A binder for this site on a probable 2-phosphosulfolactate phosphatase from Planctomycetaceae faces a mixed surface. Tyrosine, leucine and proline side chains lie among polar and charged groups, so the binder must cover nonpolar patches without burying hydrogen-bonding groups unpaired. All structures and outcomes here are computational predictions, with no experimental measurement behind them.

Target sequence: MPTEIRTCLLPLLSEPEDYSGSVAVILDILRASSTISYALNSGATAVIPCEEIEEAQQIADELKQASGEEVLLGGERMGVMIEGFDLDNSPARYPAETVAGKQIVFTTSNGTRALKHALQARRILIGSFLCLDAVVNELKKSEGVVYLVCAGTDGSVTGEDCLCAGAIATELQNQTDQELVLDDSTRIVIDHYRSQIQHEEGVLKGIRASLGGRNLIRRGFEDDIRLCSERGLIPGVPEYHHQSGTITLTTGA

Starting binder, modelled as two helices: SIEELRALLARLKRKIRELIASGASAPLIDFYRNNYRQAAALLAAREARASSSSSSSDRRRRRRRRR

Substitutions always refer to the binder. Each trial is compared with the parent, the best design up to that point.

## Trial 1: N34F and R46S

On binder helix 2, Asn34 hydrogen-bonds to the target's Tyr38, Ser42 and Ala96 backbone and rests against Tyr38 and Pro95. Arg46 bonds to the target's Gly252 backbone. The variant ranks lower and cannot be placed reliably. Phenylalanine cannot reproduce the amide's hydrogen bonds, but either substitution could be responsible.

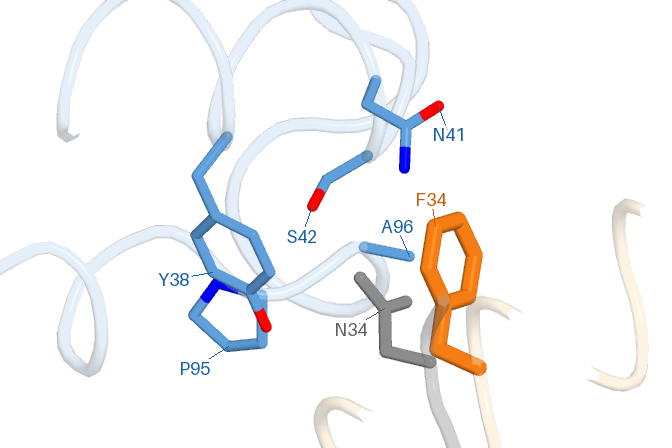
N34F beside target Tyr38, Ser42 and Ala96, with the old side chain gray, the new one orange and target residues blue. The close-ups each come from a single predicted structure, whose polar contacts are dashed; the discussion ignores those that don't recur across predictions.

## Trial 2: N34W

Tryptophan alone replaces the hydrogen-bonding Asn34. Predicted binding is weaker, and the pose is again uncertain. This position probably needs a compact group that both donates and accepts hydrogen bonds.

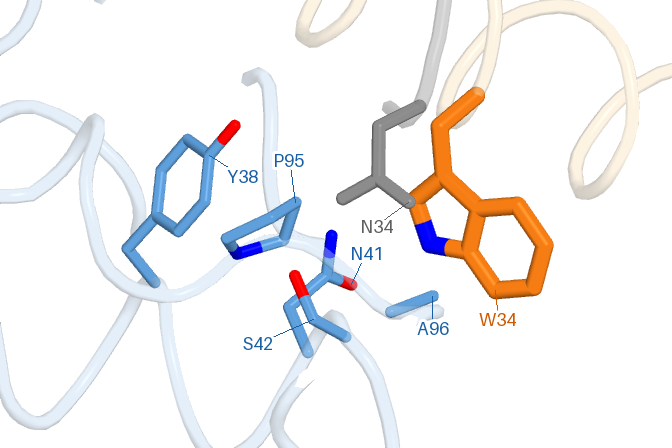
N34W with target Tyr38, Ser42, Pro95 and Ala96.

## Trial 3: N35A

Binder Asn35 lies against target Tyr38 and Leu233 and hydrogen-bonds to Asn41. With alanine, the design ranks lower and has no dependable pose. A methyl group may be too small to fill this space.

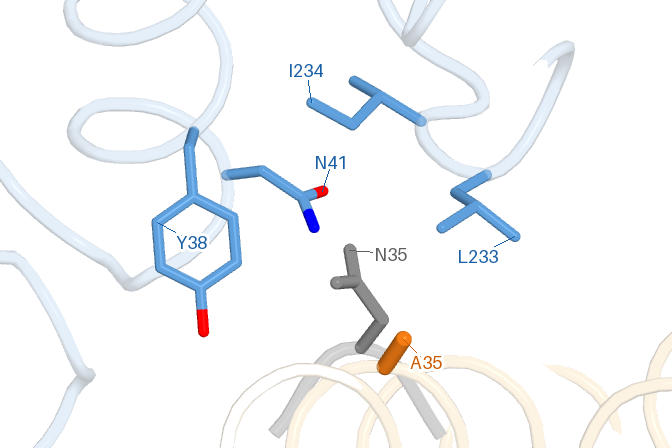
N35A with target Tyr38, Asn41 and Leu233.

## Trial 4: F31L and Y32D

Binder Phe31 contacts target Tyr38, Leu130 and Leu227, while Tyr32 covers Leu233 and hydrogen-bonds to Glu230. The modelled interaction gets weaker, with no trustworthy placement. Losing aromatic surface and putting an acid near Glu230 are both plausible causes.

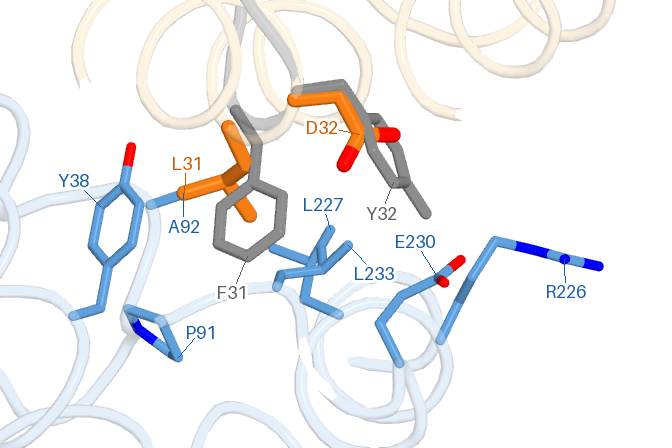
F31L and Y32D laid onto the parent's pose, with target Tyr38, Leu227 and Glu230.

## Trial 5: N35L

Leucine replaces Asn35, the partner of target Tyr38, Asn41 and Leu233. Predicted binding is stronger, and this becomes the parent. Leu35 gives up the Asn41 bond but adds target Ile234 to its packing. Binder Phe31 now reaches target Pro91 and Ala92 and forms a backbone hydrogen bond to Tyr38, although binder Arg11 loses its salt bridge to Glu230. Nonpolar filling appears to matter more here than the lost polar contacts.

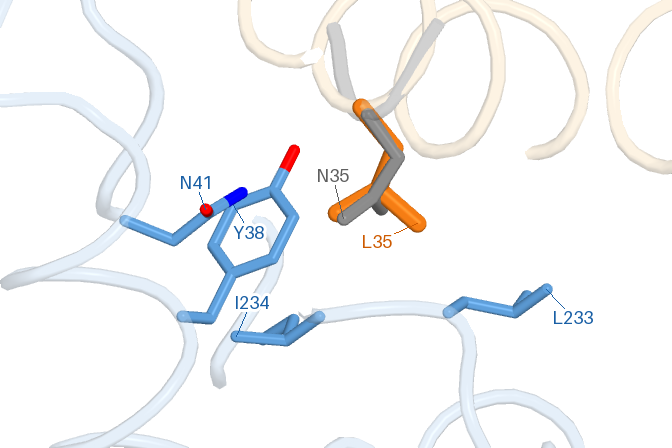
N35L with target Tyr38, Asn41, Leu233 and Ile234.

## Trial 6: I20E

Ile20, on binder helix 1, has no consistent contact with the target. The glutamate variant ranks much higher and is carried forward. Glu20 also stays clear of the target, so contacts do not explain the gain. An effect on the fold or charge of this arginine-rich binder is possible.

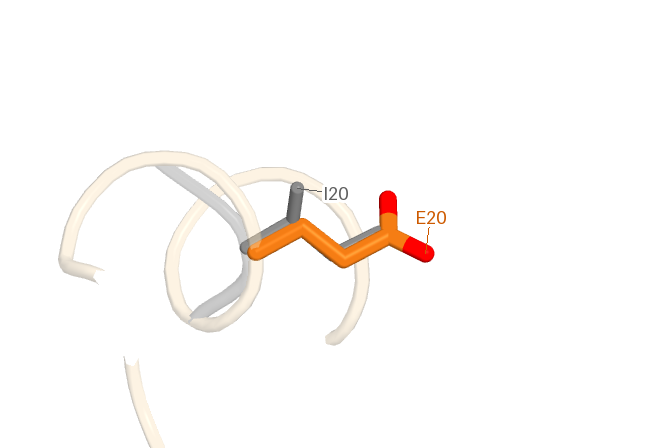
I20E, with no target residue close enough to draw.

## Trial 7: F31M and L35W

Binder Phe31 sits among target Tyr38, Pro91, Ala92 and Leu227, and Leu35 meets Tyr38, Leu233 and Ile234. The modelled interaction gets much weaker. Met31 keeps the same partners and Trp35 adds target Leu130 and Leu227, while binder Leu28 leaves Leu227 and Ser25 bonds to target Asp223. Crowding by tryptophan or loss of the phenyl ring could each spoil the fit.

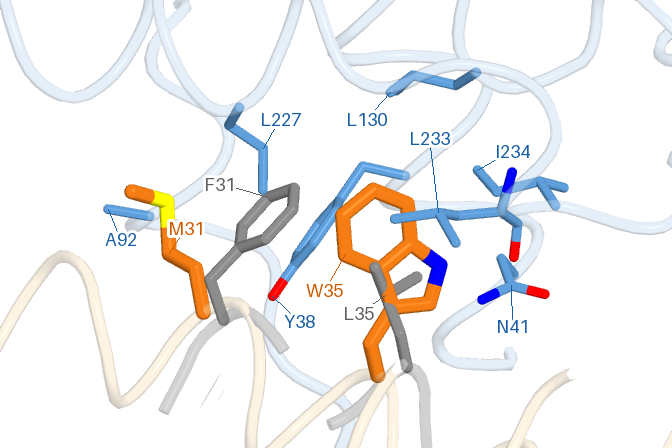
F31M and L35W with target Tyr38, Leu130, Leu227 and Leu233.

## Trial 8: Q38V

The binder's Gln38 rests on target Asn41 and Ser42. Valine ranks lower. It reaches only Asn41, and binder Leu35 loses target Ile234. A short, branched side chain probably covers this polar patch poorly and is also less suited to a helix.

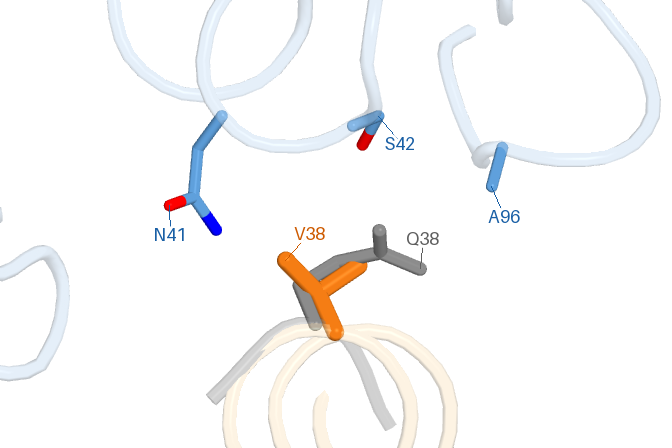
Q38V with target Asn41, Ser42 and Ala96.

## Trial 9: F31L

Only Phe31 changes, in its pocket of target Tyr38, Pro91, Ala92 and Leu227. Predicted binding is much weaker. Leu31 retains those neighbours, and binder Ser25 and Leu28 change contacts as in trial 7. The broad, flat ring probably fills the pocket in a way leucine cannot.

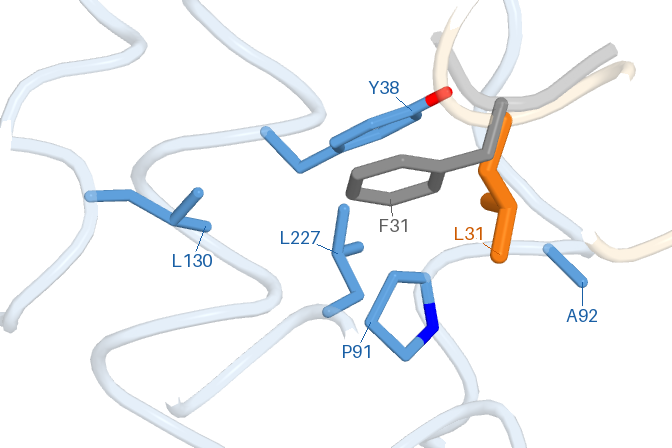
F31L with target Tyr38, Pro91, Ala92 and Leu227.

## Trial 10: D30I and L35Y

Binder Asp30 only grazes target Tyr38, whereas Leu35 nestles against Tyr38, Leu233 and Ile234. This pair ranks much lower and yields no reliable pose. A ring may be too bulky at position 35, consistent with trial 7, but D30I could also contribute.

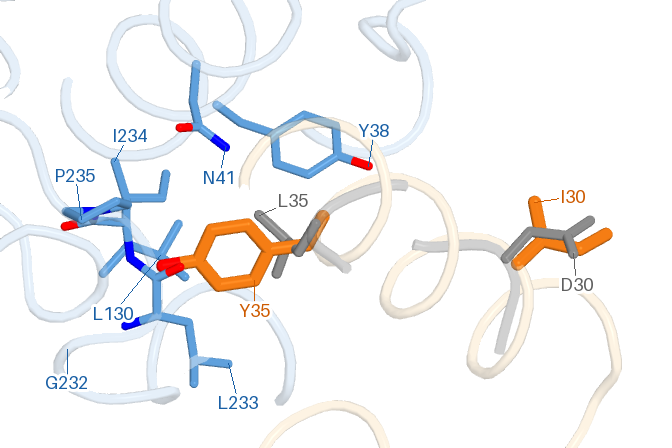
L35Y and D30I laid onto the parent's pose, with target Tyr38, Leu233 and Ile234.

## Trial 11: L12I and L28I

Leu12 on binder helix 1 touches target Leu233, and Leu28 on helix 2 touches Asp223, Arg226 and Leu227. The modelled interaction gets stronger, and both substitutions enter the parent. Ile12 merely brushes Leu233 and Ile28 keeps only Asp223, while binder Leu42 gains contact with target Pro235. The helices may settle more favorably, although neither substitution can be credited individually.

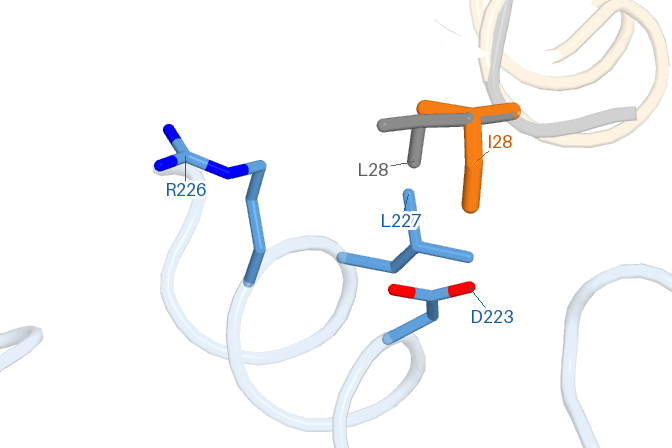
L28I with target Asp223, Arg226 and Leu227.

## Trial 12: Q38V

In the new parent, Gln38 still spans target Asn41 and Ser42. With valine, predicted binding is weaker. Contact with Ser42 disappears again, supporting a need for reach, and binder Leu42 loses target Pro235.

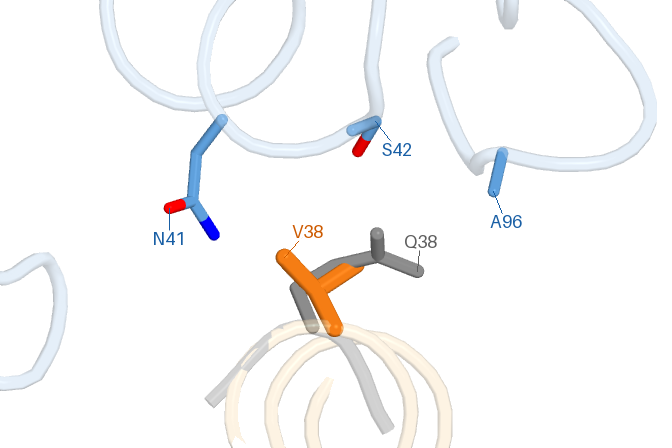
Q38V beside target Asn41 and Ser42.

## Trial 13: A39N and R59E

Neither Ala39 nor Arg59, both on binder helix 2, contacts the target persistently. The ranking is essentially unchanged, and the parent is retained. Asn39 bonds to the target's Leu233 backbone and touches Pro235, which Leu42 relinquishes, while Glu59 finds no partner. The gains and loss may cancel.

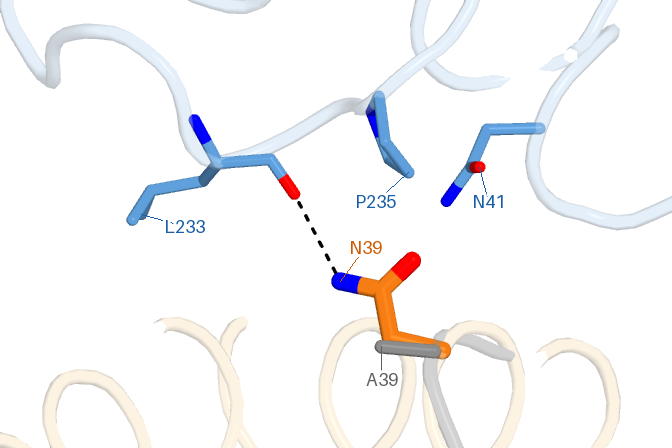
A39N with target Asn41, Leu233 and Pro235.

## Trial 14: P27A

Pro27, early in binder helix 2, has no lasting target contact. The alanine variant ranks much lower. Ala27 has none either, while binder Arg46 gains target Ala253 and Leu42 loses Pro235. These distant changes hardly explain the drop; proline may instead help define the start of the helix.

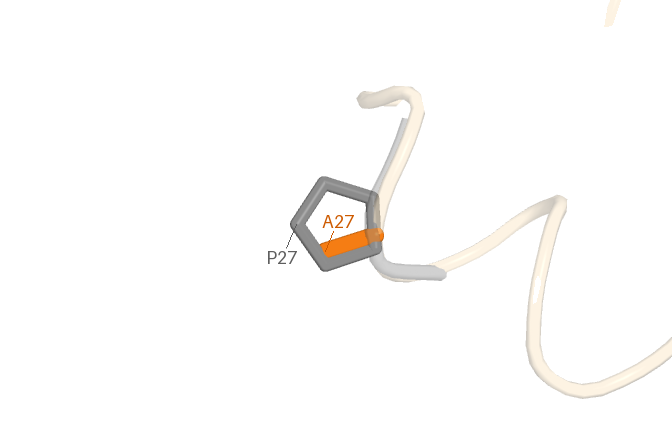
P27A, with no target residue near enough to show.

## Trial 15: D58E

Asp58, near the binder's arginine-rich end, has no steady target partner. The modelled interaction gets weaker with glutamate, which also lacks one. Binder Leu42 loses target Pro235, but that happened without penalty in trial 13, so the cause is unclear.

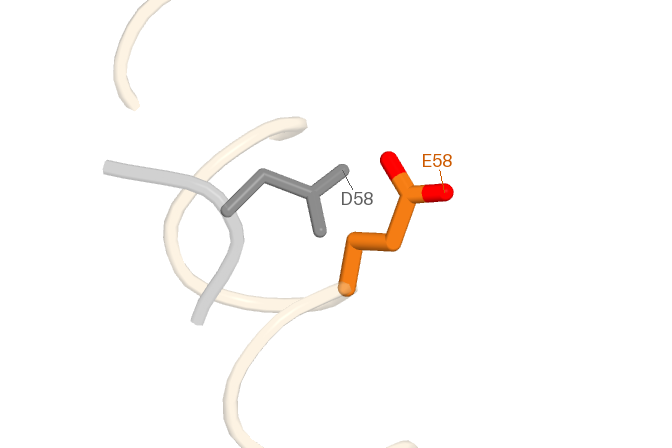
D58E, with the old binder laid onto the new pose and no target residue close enough to draw.

## Trial 16: Q38V and R62A

Binder Gln38 contacts target Asn41 and Ser42, while Arg62 has no regular partner. Together the substitutions rank lower. Val38 misses Ser42, Ala62 stays unengaged, and Leu42 loses target Pro235. The result resembles Q38V alone.

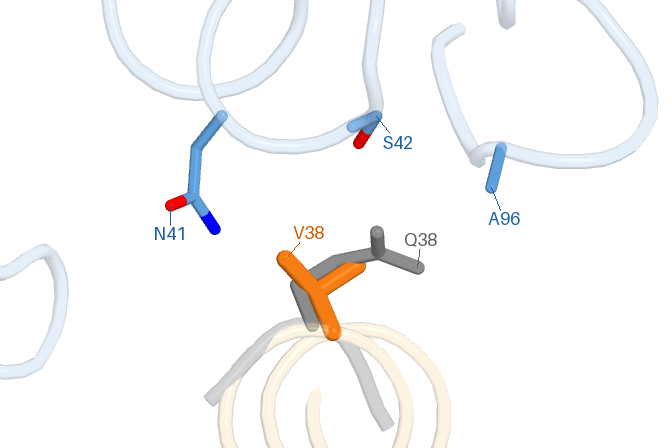
Q38V near target Asn41, Ser42 and Ala96.

## Trial 17: R46W

Binder Arg46 hydrogen-bonds to the target's Gly252 backbone. Predicted binding is about the same with tryptophan, and the parent stays. Trp46 lies against target Gly252 and Ala253, while Leu42 loses Pro235. Packing apparently can stand in for the hydrogen bond at this edge.

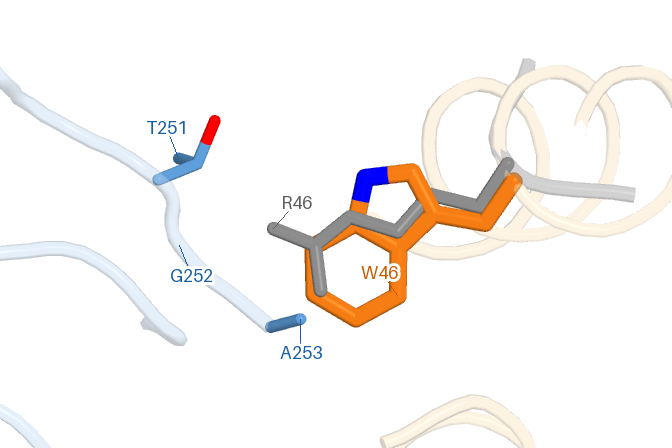
R46W with target Thr251, Gly252 and Ala253.

## Trial 18: Q38V and D58E

This trial changes Gln38, which touches target Asn41 and Ser42, and Asp58, which has no steady contact. The variant ranks lower, as each substitution did separately. Val38 keeps only Asn41 and Glu58 remains unengaged. Binder Leu35 and Leu42 lose target Ile234 and Pro235, respectively, suggesting looser packing.

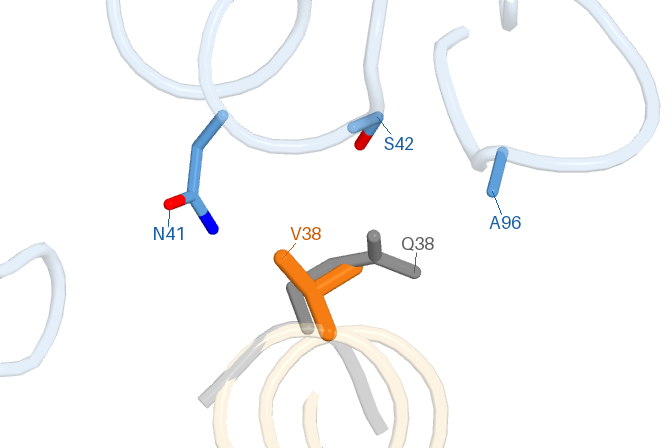
Q38V with nearby target Asn41 and Ser42.

## What this target wants from a binder

The best design, from trial 11, carries L12I, I20E, L28I and N35L. It ranks much higher than the start, and its interface is predicted with confidence.

Final sequence: SIEELRALLARIKRKIRELEASGASAPIIDFYRNLYRQAAALLAAREARASSSSSSSDRRRRRRRRR

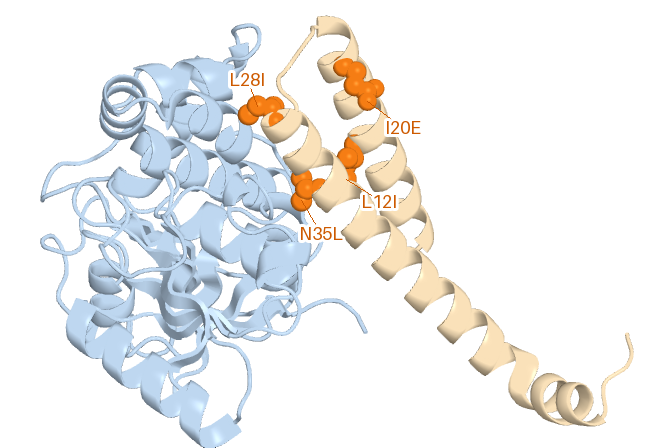
The final complex, with the target pale blue, the binder pale orange and side chains that differ from the start as orange spheres.

The predictions favor an interface centred on binder helix 2 around target Tyr38. They favor phenylalanine at 31, against target Pro91, Ala92, Leu130 and Leu227, and a medium-sized aliphatic side chain at 35, against Leu233 and Ile234. Beside this core, they favor the small amide of Asn34, bonding to target Tyr38, Ser42 and Ala96, and the reach of Gln38 across Asn41 and Ser42.

Binder Tyr32 bonds to target Glu230, and Leu5, Leu8 and Leu42 cover Pro235. Binder Lys15 and Arg37 form salt bridges with target Glu230 and Glu97, respectively. None of these was tested alone. Position 46 accepts arginine or tryptophan, and away from the target the predictions favor Glu20, Pro27 and Asp58.

They disfavor leucine at 31, bulky aromatics at 34, alanine at 35 and valine at 38. Large rings at 35 are also suspect, although they were tried only alongside other substitutions.